Mutating a minibinder against a Bacillales inorganic diphosphatase

The target is an inorganic diphosphatase from Bacillales.

Target sequence: MGKVLVFGHKSPDTDAICSAIAFADLKKQLGEDVEAVRLGDLNGETEYVLNHFGVAVPRLVKTVANEVPAVYLVDHNERAQSADDIEDVEVLSVVDHHRIANFETKAPLFYRAEPVGCTATIINKLYKEAAPRF

Starting binder sequence: DDELVEFFRHLREHPERFSEATAIFAVLFLRRYWRRLSAEARREARRALAEGFPDDPELVESMAEIERAQ

This is the structural model for those sequences.
């Protein structure tokens, strides 16, 4: 599998940004070539968090099909909230806590949906599940 | 490390100013980097999660797991 981009929704909040960063880190530790990117500017809380933790701000993109054939979504699933060209790439996974709507794929994918307060909580569970393999 | 101590102190003193996602991301950061933190940063992190989020079982369990892995 080649390089994959992972990102949260447009107009991102802390959950969208940090979940993308954390999911990318998890996948990298599992041996995948993954980069977290963002679809919009950070809000003040997110800037504060990344600055104090010394974590690099993800690269801003508007489109993804020019870079990769496949992506991972965190913290959203609806096409209108995603990259402008989301229909031109394969979505290999979704990790999200929002209602599922206006989303379809041609093939099965890893879809992890839980009715919890934020996507980061689900990412934390995925870390715990994967930890034996590190 | 001074920036991390400041962050965790702020989180402990004013947890209502931060989203749940911030607290969870802090946990994920601690899972990754706990062994590299100073004793002061570890103490403040432990306090921030325990005092700021005492009723969040995911955070409580996660902190216990991080410390046990040492």

None of these binders has been made or assayed; all structures and binding effects are predictions.

The first step makes F25→I and E65→T in the starting binder, and the pair is computed to be unfavorable. In helix 2, the binder's F25 fills a hydrophobic patch formed by target C18, I21, V49, L50 and F53, whereas isoleucine reaches only target C18 and A120. In helix 4, threonine gives up the salt bridge from E65 to target K128. Either loss could matter. The starting binder remains the parent, the best design so far, on which each step builds.

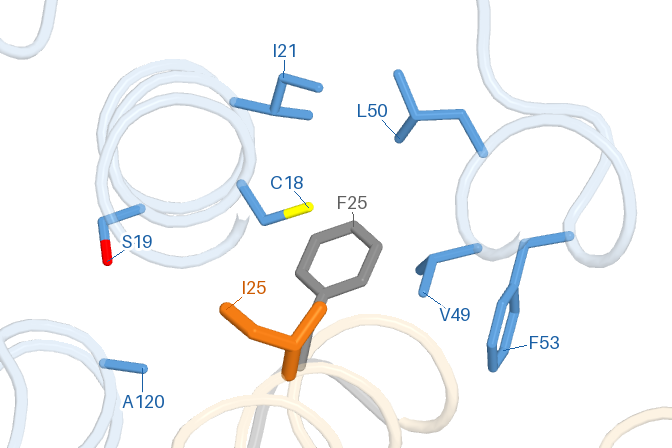
Binder F25→I, with the old side chain gray, the new one orange, and target residues including C18, I21, V49 and F53 blue. Throughout, dashed lines are the polar contacts of just the one model drawn; the description keeps to bonds found in a majority of the models.

The next step, F7→R with L28→S, ranks far lower than the parent. The binder's F7, in helix 1, lies against target Y48, H52 and F53, and its L28, in helix 2, meets target N124 and Y127. The variant cannot be placed reliably, so its contacts are unknown. Plausibly, a charge at the aromatic patch and a small polar group in place of leucine remove too much hydrophobic contact.

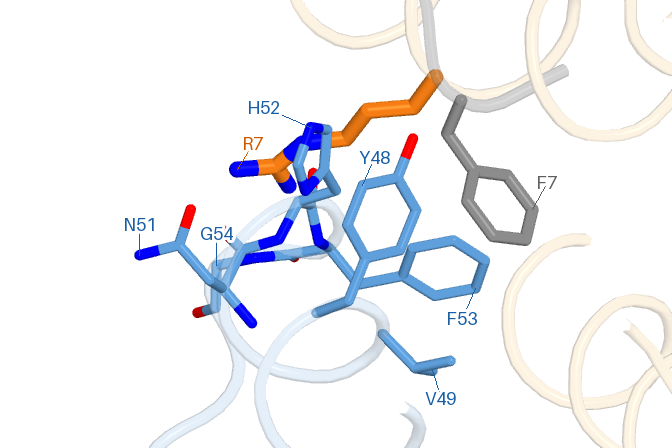
Binder F7→R, overlaid on the parent's pose, near target Y48, H52 and F53.

Combining E3→S with R31→Q is predicted to be harmful. In helix 1, serine keeps the contact with target H52 and adds a hydrogen bond to its backbone. In helix 2, glutamine preserves the hydrogen bond to target N124 but no longer touches target K128. Removing a positive charge beside that lysine might seem useful, and the contacts do not readily explain the decline.

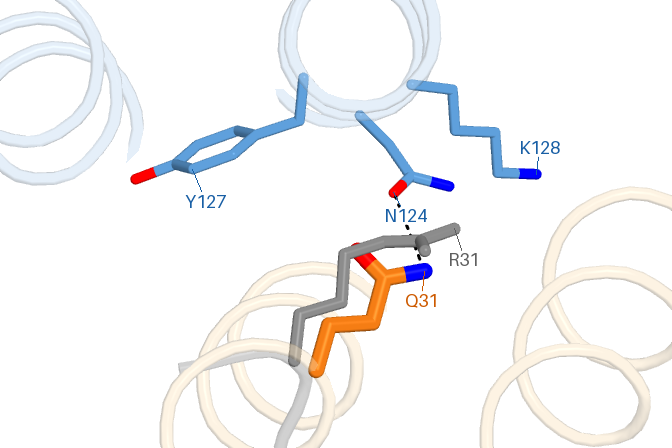
Binder R31→Q beside target N124, Y127 and K128.

T22→N together with R32→Y is strongly disfavored by the calculation. The original residues hold opposite ends of binder helix 2: T22 hydrogen-bonds to target E45 and touches V49, while R32 forms a salt bridge with target D25 and rests against Q29. No trustworthy binding geometry emerges for the variant. Tyrosine lacks arginine's charge and asparagine lacks threonine's methyl group, so both ends may suffer.

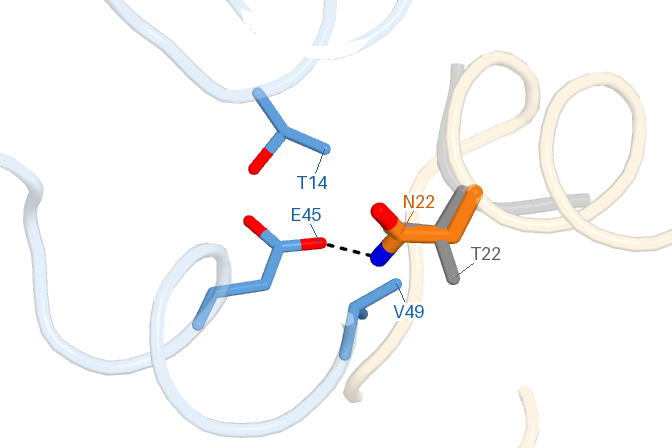
Binder T22→N with target T14, E45 and V49.

The step to I24→V and L28→I is computed to be favorable. In the middle of helix 2, valine retains the contact with target A120 and adds C118. Isoleucine at binder position 28 keeps target N124 and Y127 and also reaches A22 and I123. These modest changes in size and branching appear to seat the helix more snugly, although their contributions cannot be separated. Both mutations pass into the new parent.

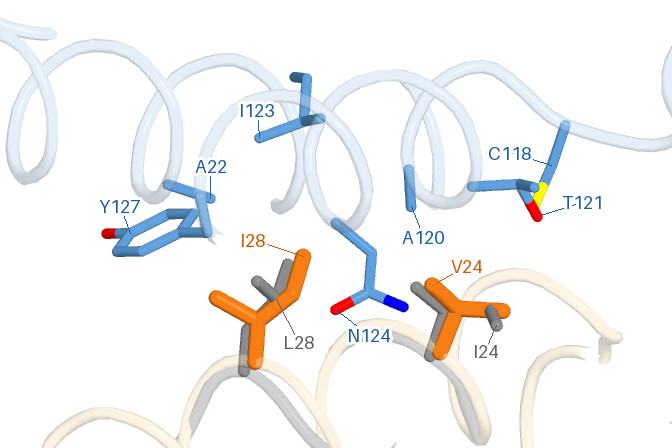
Binder I24→V and L28→I among target A22, C118, A120, I123, N124 and Y127.

From this parent, V24→A with I28→L ranks lower. Alanine stays against target A120 and makes a backbone hydrogen bond to N124, but loses C118. The restored leucine no longer reaches target A22, and neither does binder F25. Several of the newly acquired contacts thus disappear, supporting the idea that close fit matters here. The parent keeps V24 and I28.

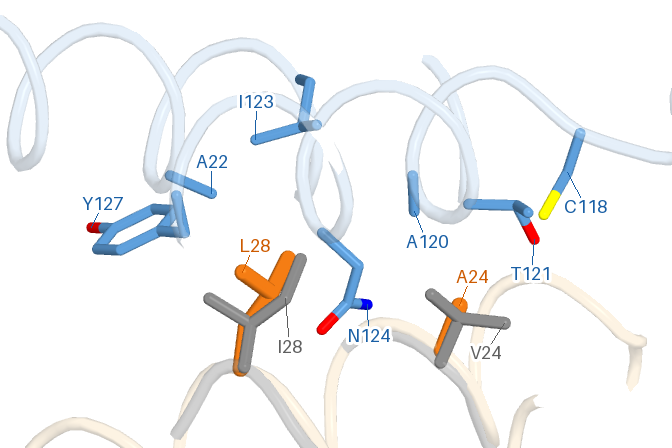
Binder V24→A and I28→L with target A22, C118, A120 and N124.

A variant carrying H10→M and I28→Q is expected to be a much weaker binder. In helix 1, histidine's hydrogen bond to target Y48 gives way to a glancing methionine contact. Glutamine bonds to the backbone of target A120 and still meets N124, but leaves A22, I123 and Y127. The new polar bond is probably poor compensation for the lost nonpolar packing, though the loss at Y48 may also count.

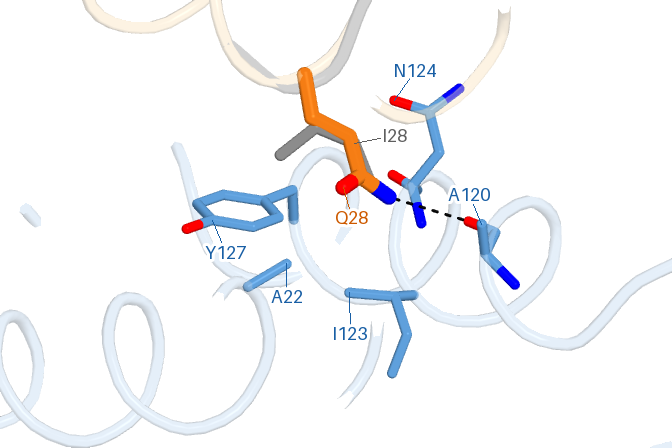
Binder I28→Q near target A22, A120, I123, N124 and Y127.

Next come F25→M and I28→S, which together are computed to be highly unfavorable. Methionine retains only target C18 from the patch that phenylalanine covers, and serine merely grazes target N124 and Y127. Binder R31 and S62 also lose their hydrogen bonds to target N124. Stripping bulk from the center of helix 2 seems to loosen the polar contacts around it.

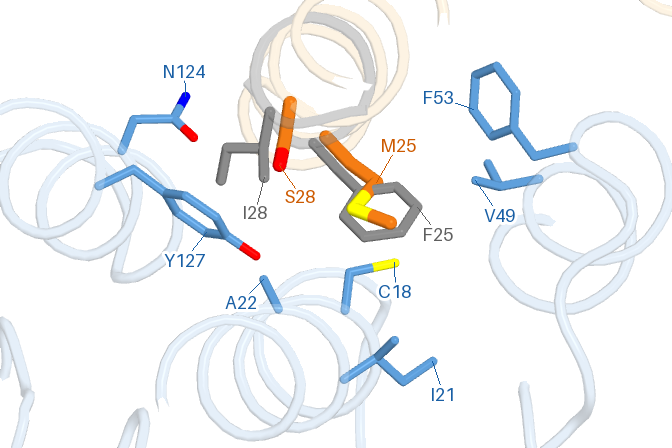
Binder F25→M and I28→S facing target C18, I21, F53, N124 and Y127.

E20→Q paired with E58→F ranks far below the parent. At the start of helix 2, glutamine keeps target C118 but loses G117. In helix 4, phenylalanine lies against target T121 and K125 but cannot reproduce glutamate's hydrogen bond to N124. A bulky ring may suit this polar edge poorly, although such small contact changes do not fully account for so large a drop.

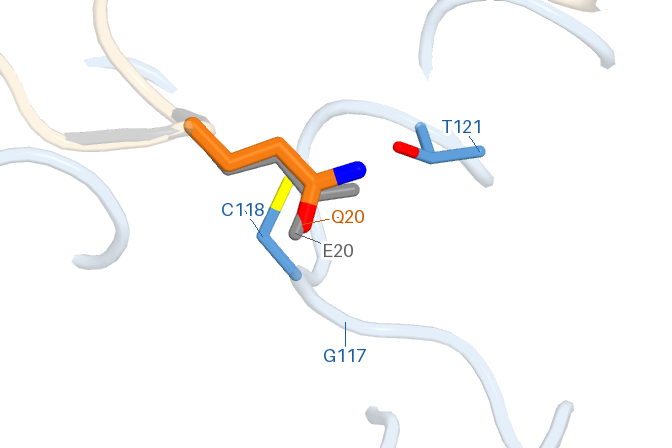
Binder E20→Q beside target G117, C118 and T121.

The mutations E20→D and T22→N are predicted to be very harmful. The shorter aspartate loses target G117 and scarcely reaches C118. Asparagine still hydrogen-bonds to target E45 but loses threonine's contact with V49. Nearby, binder S19 loses its backbone bond to target E45, and binder A21 leaves target T14. This suggests that the start of helix 2 needs the proper shape as well as a hydrogen bond donor.

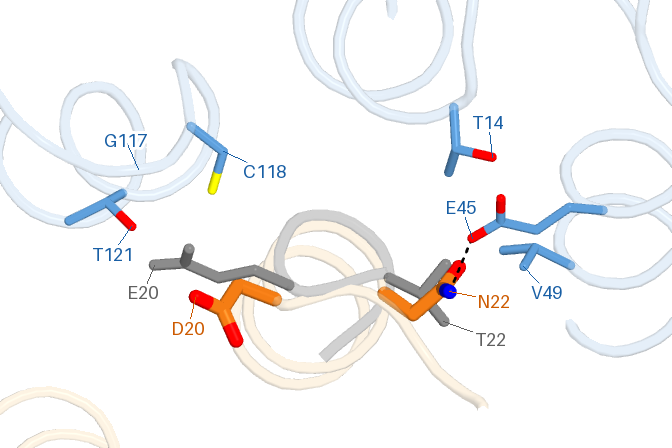
Binder E20→D and T22→N with target T14, E45, V49 and C118.

F7→L with E58→G is predicted to be harmless, ranking about level with the parent. Leucine touches the same target residues as phenylalanine, Y48, H52 and F53, and binder F8 gains a contact with target F53. Glycine makes no lasting contact. In this combination, neither the ring at binder position 7 nor the hydrogen bond from E58 appears essential. With no clear gain, the parent is retained.

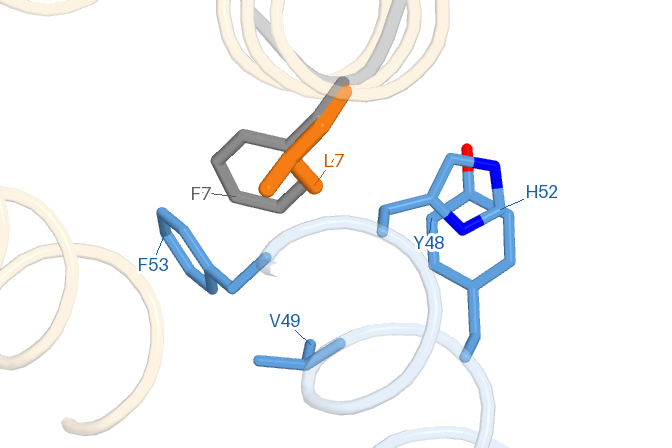
Binder F7→L against target Y48, H52 and F53.

The calculation strongly disfavors F7→Y with A21→K. Tyrosine preserves the contacts with target Y48, H52 and F53. In helix 2, however, the small A21 nestles against target T14, D15 and C118, and lysine keeps only C118. Binder H10 and F18 lose their hold on target Y48, and binder S19 loses its backbone bond to target E45. Crowding by lysine is a reasonable inference, though tyrosine's hydroxyl may contribute.

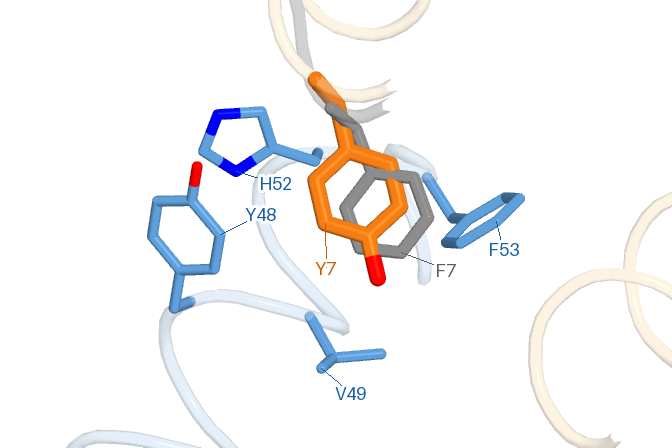
Binder F7→Y near target Y48, V49, H52 and F53.

Introducing E3→T and T22→R gives a design that ranks far lower. Threonine at binder position 3 adds a hydrogen bond to the backbone of target H52, and arginine forms a salt bridge with target E45 while still touching V49. Yet binder V24 loses target C118, and binder F25 loses target A22. The long arginine may displace helix 2, which would illustrate how an attractive charge pair can cost packing elsewhere.

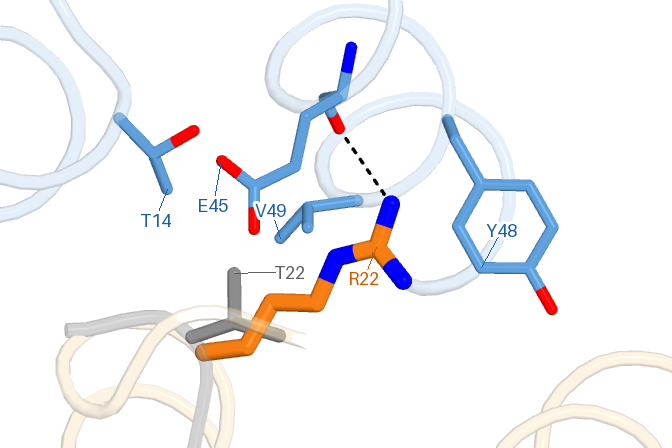
Binder T22→R among target T14, E45, Y48 and V49.

E20→Q with V24→M is computed to be roughly neutral. This time glutamine keeps both target G117 and C118. Methionine extends beyond valine's contacts to target T121 and N124, while binder E65 loses some contact with target K128. The extra reach brings no net benefit, and the parent stays. Glutamine's acceptance here hints that E58→F is the greater liability in the earlier pairing.

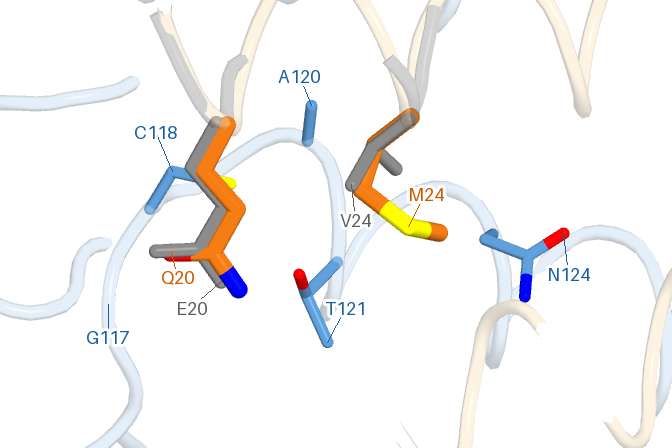
Binder E20→Q and V24→M with target G117, C118, A120, T121 and N124.

The combination of E20→R and R31→L is expected to give a weaker binder. Arginine at binder position 20 touches target C118 but not G117, and binder V24 slips off C118. Leucine gives up the hydrogen bond from R31 to target N124 and only brushes N124, Y127 and K128. A nonpolar side chain probably has little to offer these polar groups.

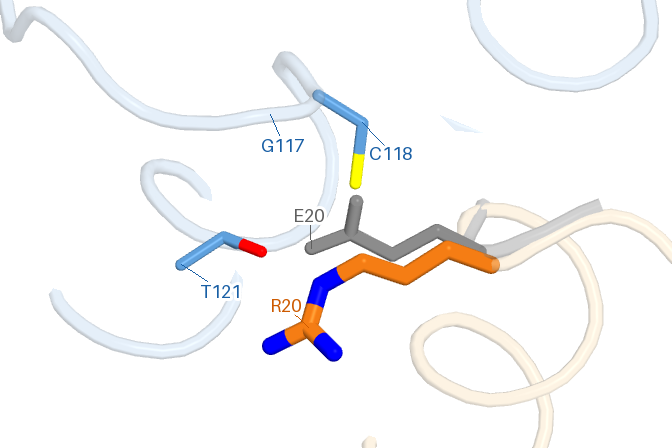
Binder E20→R near target G117, C118 and T121.

E20→R, now combined with F29→Y, is predicted to be helpful. Arginine again touches only target C118, and tyrosine in helix 2 rests on target F53 as phenylalanine does. Binder V24 again loses C118, but binder E58 gains packing and a hydrogen bond with target T121. That bond may help, since the mutated residues' own contacts offer no clear explanation. Both mutations enter the parent. Because this step and the preceding one share E20→R, their difference lies with R31→L and F29→Y.

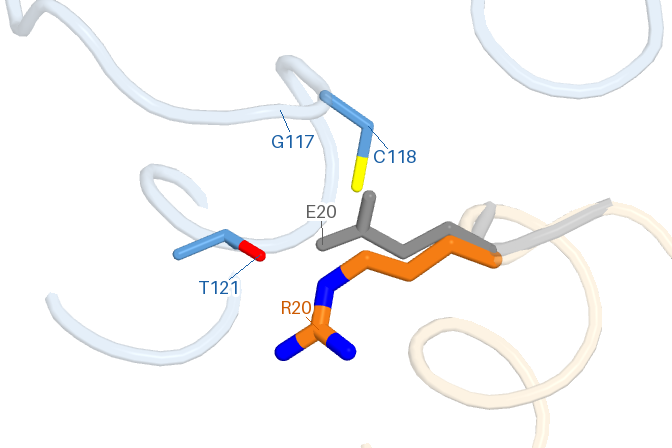
Binder E20→R alongside target G117, C118 and T121.

S19→T with V27→I ranks about the same as this new parent. In the loop before helix 2, threonine preserves serine's backbone and side-chain hydrogen bonds to target E45 and adds some packing there. Isoleucine, like valine, only skims target N124. Both mutations largely conserve the existing chemistry, which may explain the even result, and neither is carried forward.

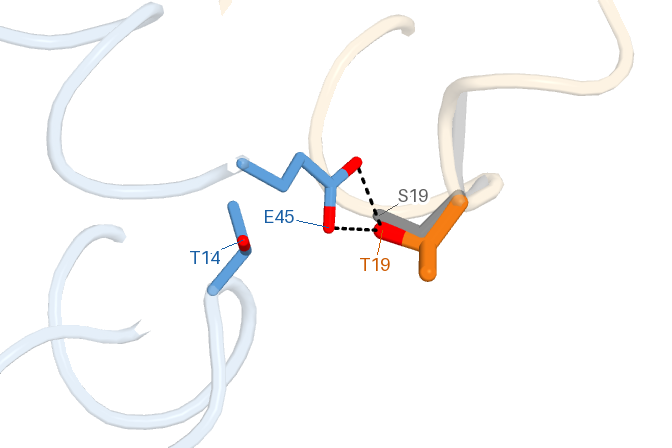
Binder S19→T beside target T14 and E45.

The best design overall therefore carries E20→R, I24→V, L28→I and F29→Y. It ranks far higher than the starting binder, and its interface is predicted with confidence.

Final binder sequence: DDELVEFFRHLREHPERFSRATAVFAVIYLRRYWRRLSAEARREARRALAEGFPDDPELVESMAEIERAQ

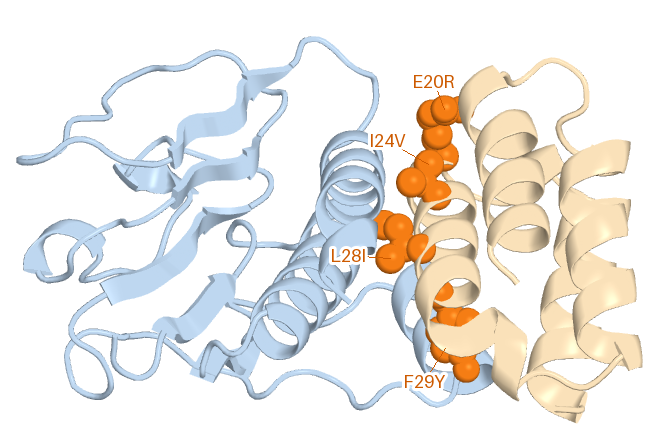
The final complex, with the target pale blue, the binder pale orange, and side chains that differ from the start shown as orange spheres.

Against this target, the predictions favor a closely fitted hydrophobic face on binder helix 2. Its center is a large aromatic residue at position 25, covering target C18, I21, A22, V49 and F53, and an isoleucine at position 28, reaching target A22, I123 and Y127. Valine suits binder position 24, where methionine also appears acceptable. The start of the helix favors compact residues, with alanine at 21 and threonine at 22, the latter joining a hydroxyl-bearing residue at 19 to hold target E45. In helix 1, phenylalanine or leucine at position 7 covers target Y48, H52 and F53, while H10 bonds to that tyrosine.

Around this core, the favored design keeps polar links from binder R31 and S62 to target N124, from binder R32 to target D25, and from binder E65 to target K128, and it pairs R20 with Y29 on the binder. Because the mutations come in pairs, each single-position preference remains an inference. Taken together, the predictions argue against shrinking binder position 25, making 28 polar, placing long charged side chains at 7, 21 or 22, using asparagine at 22, or putting a bulky ring at 58, even when the mutation offers a new hydrogen bond or salt bridge.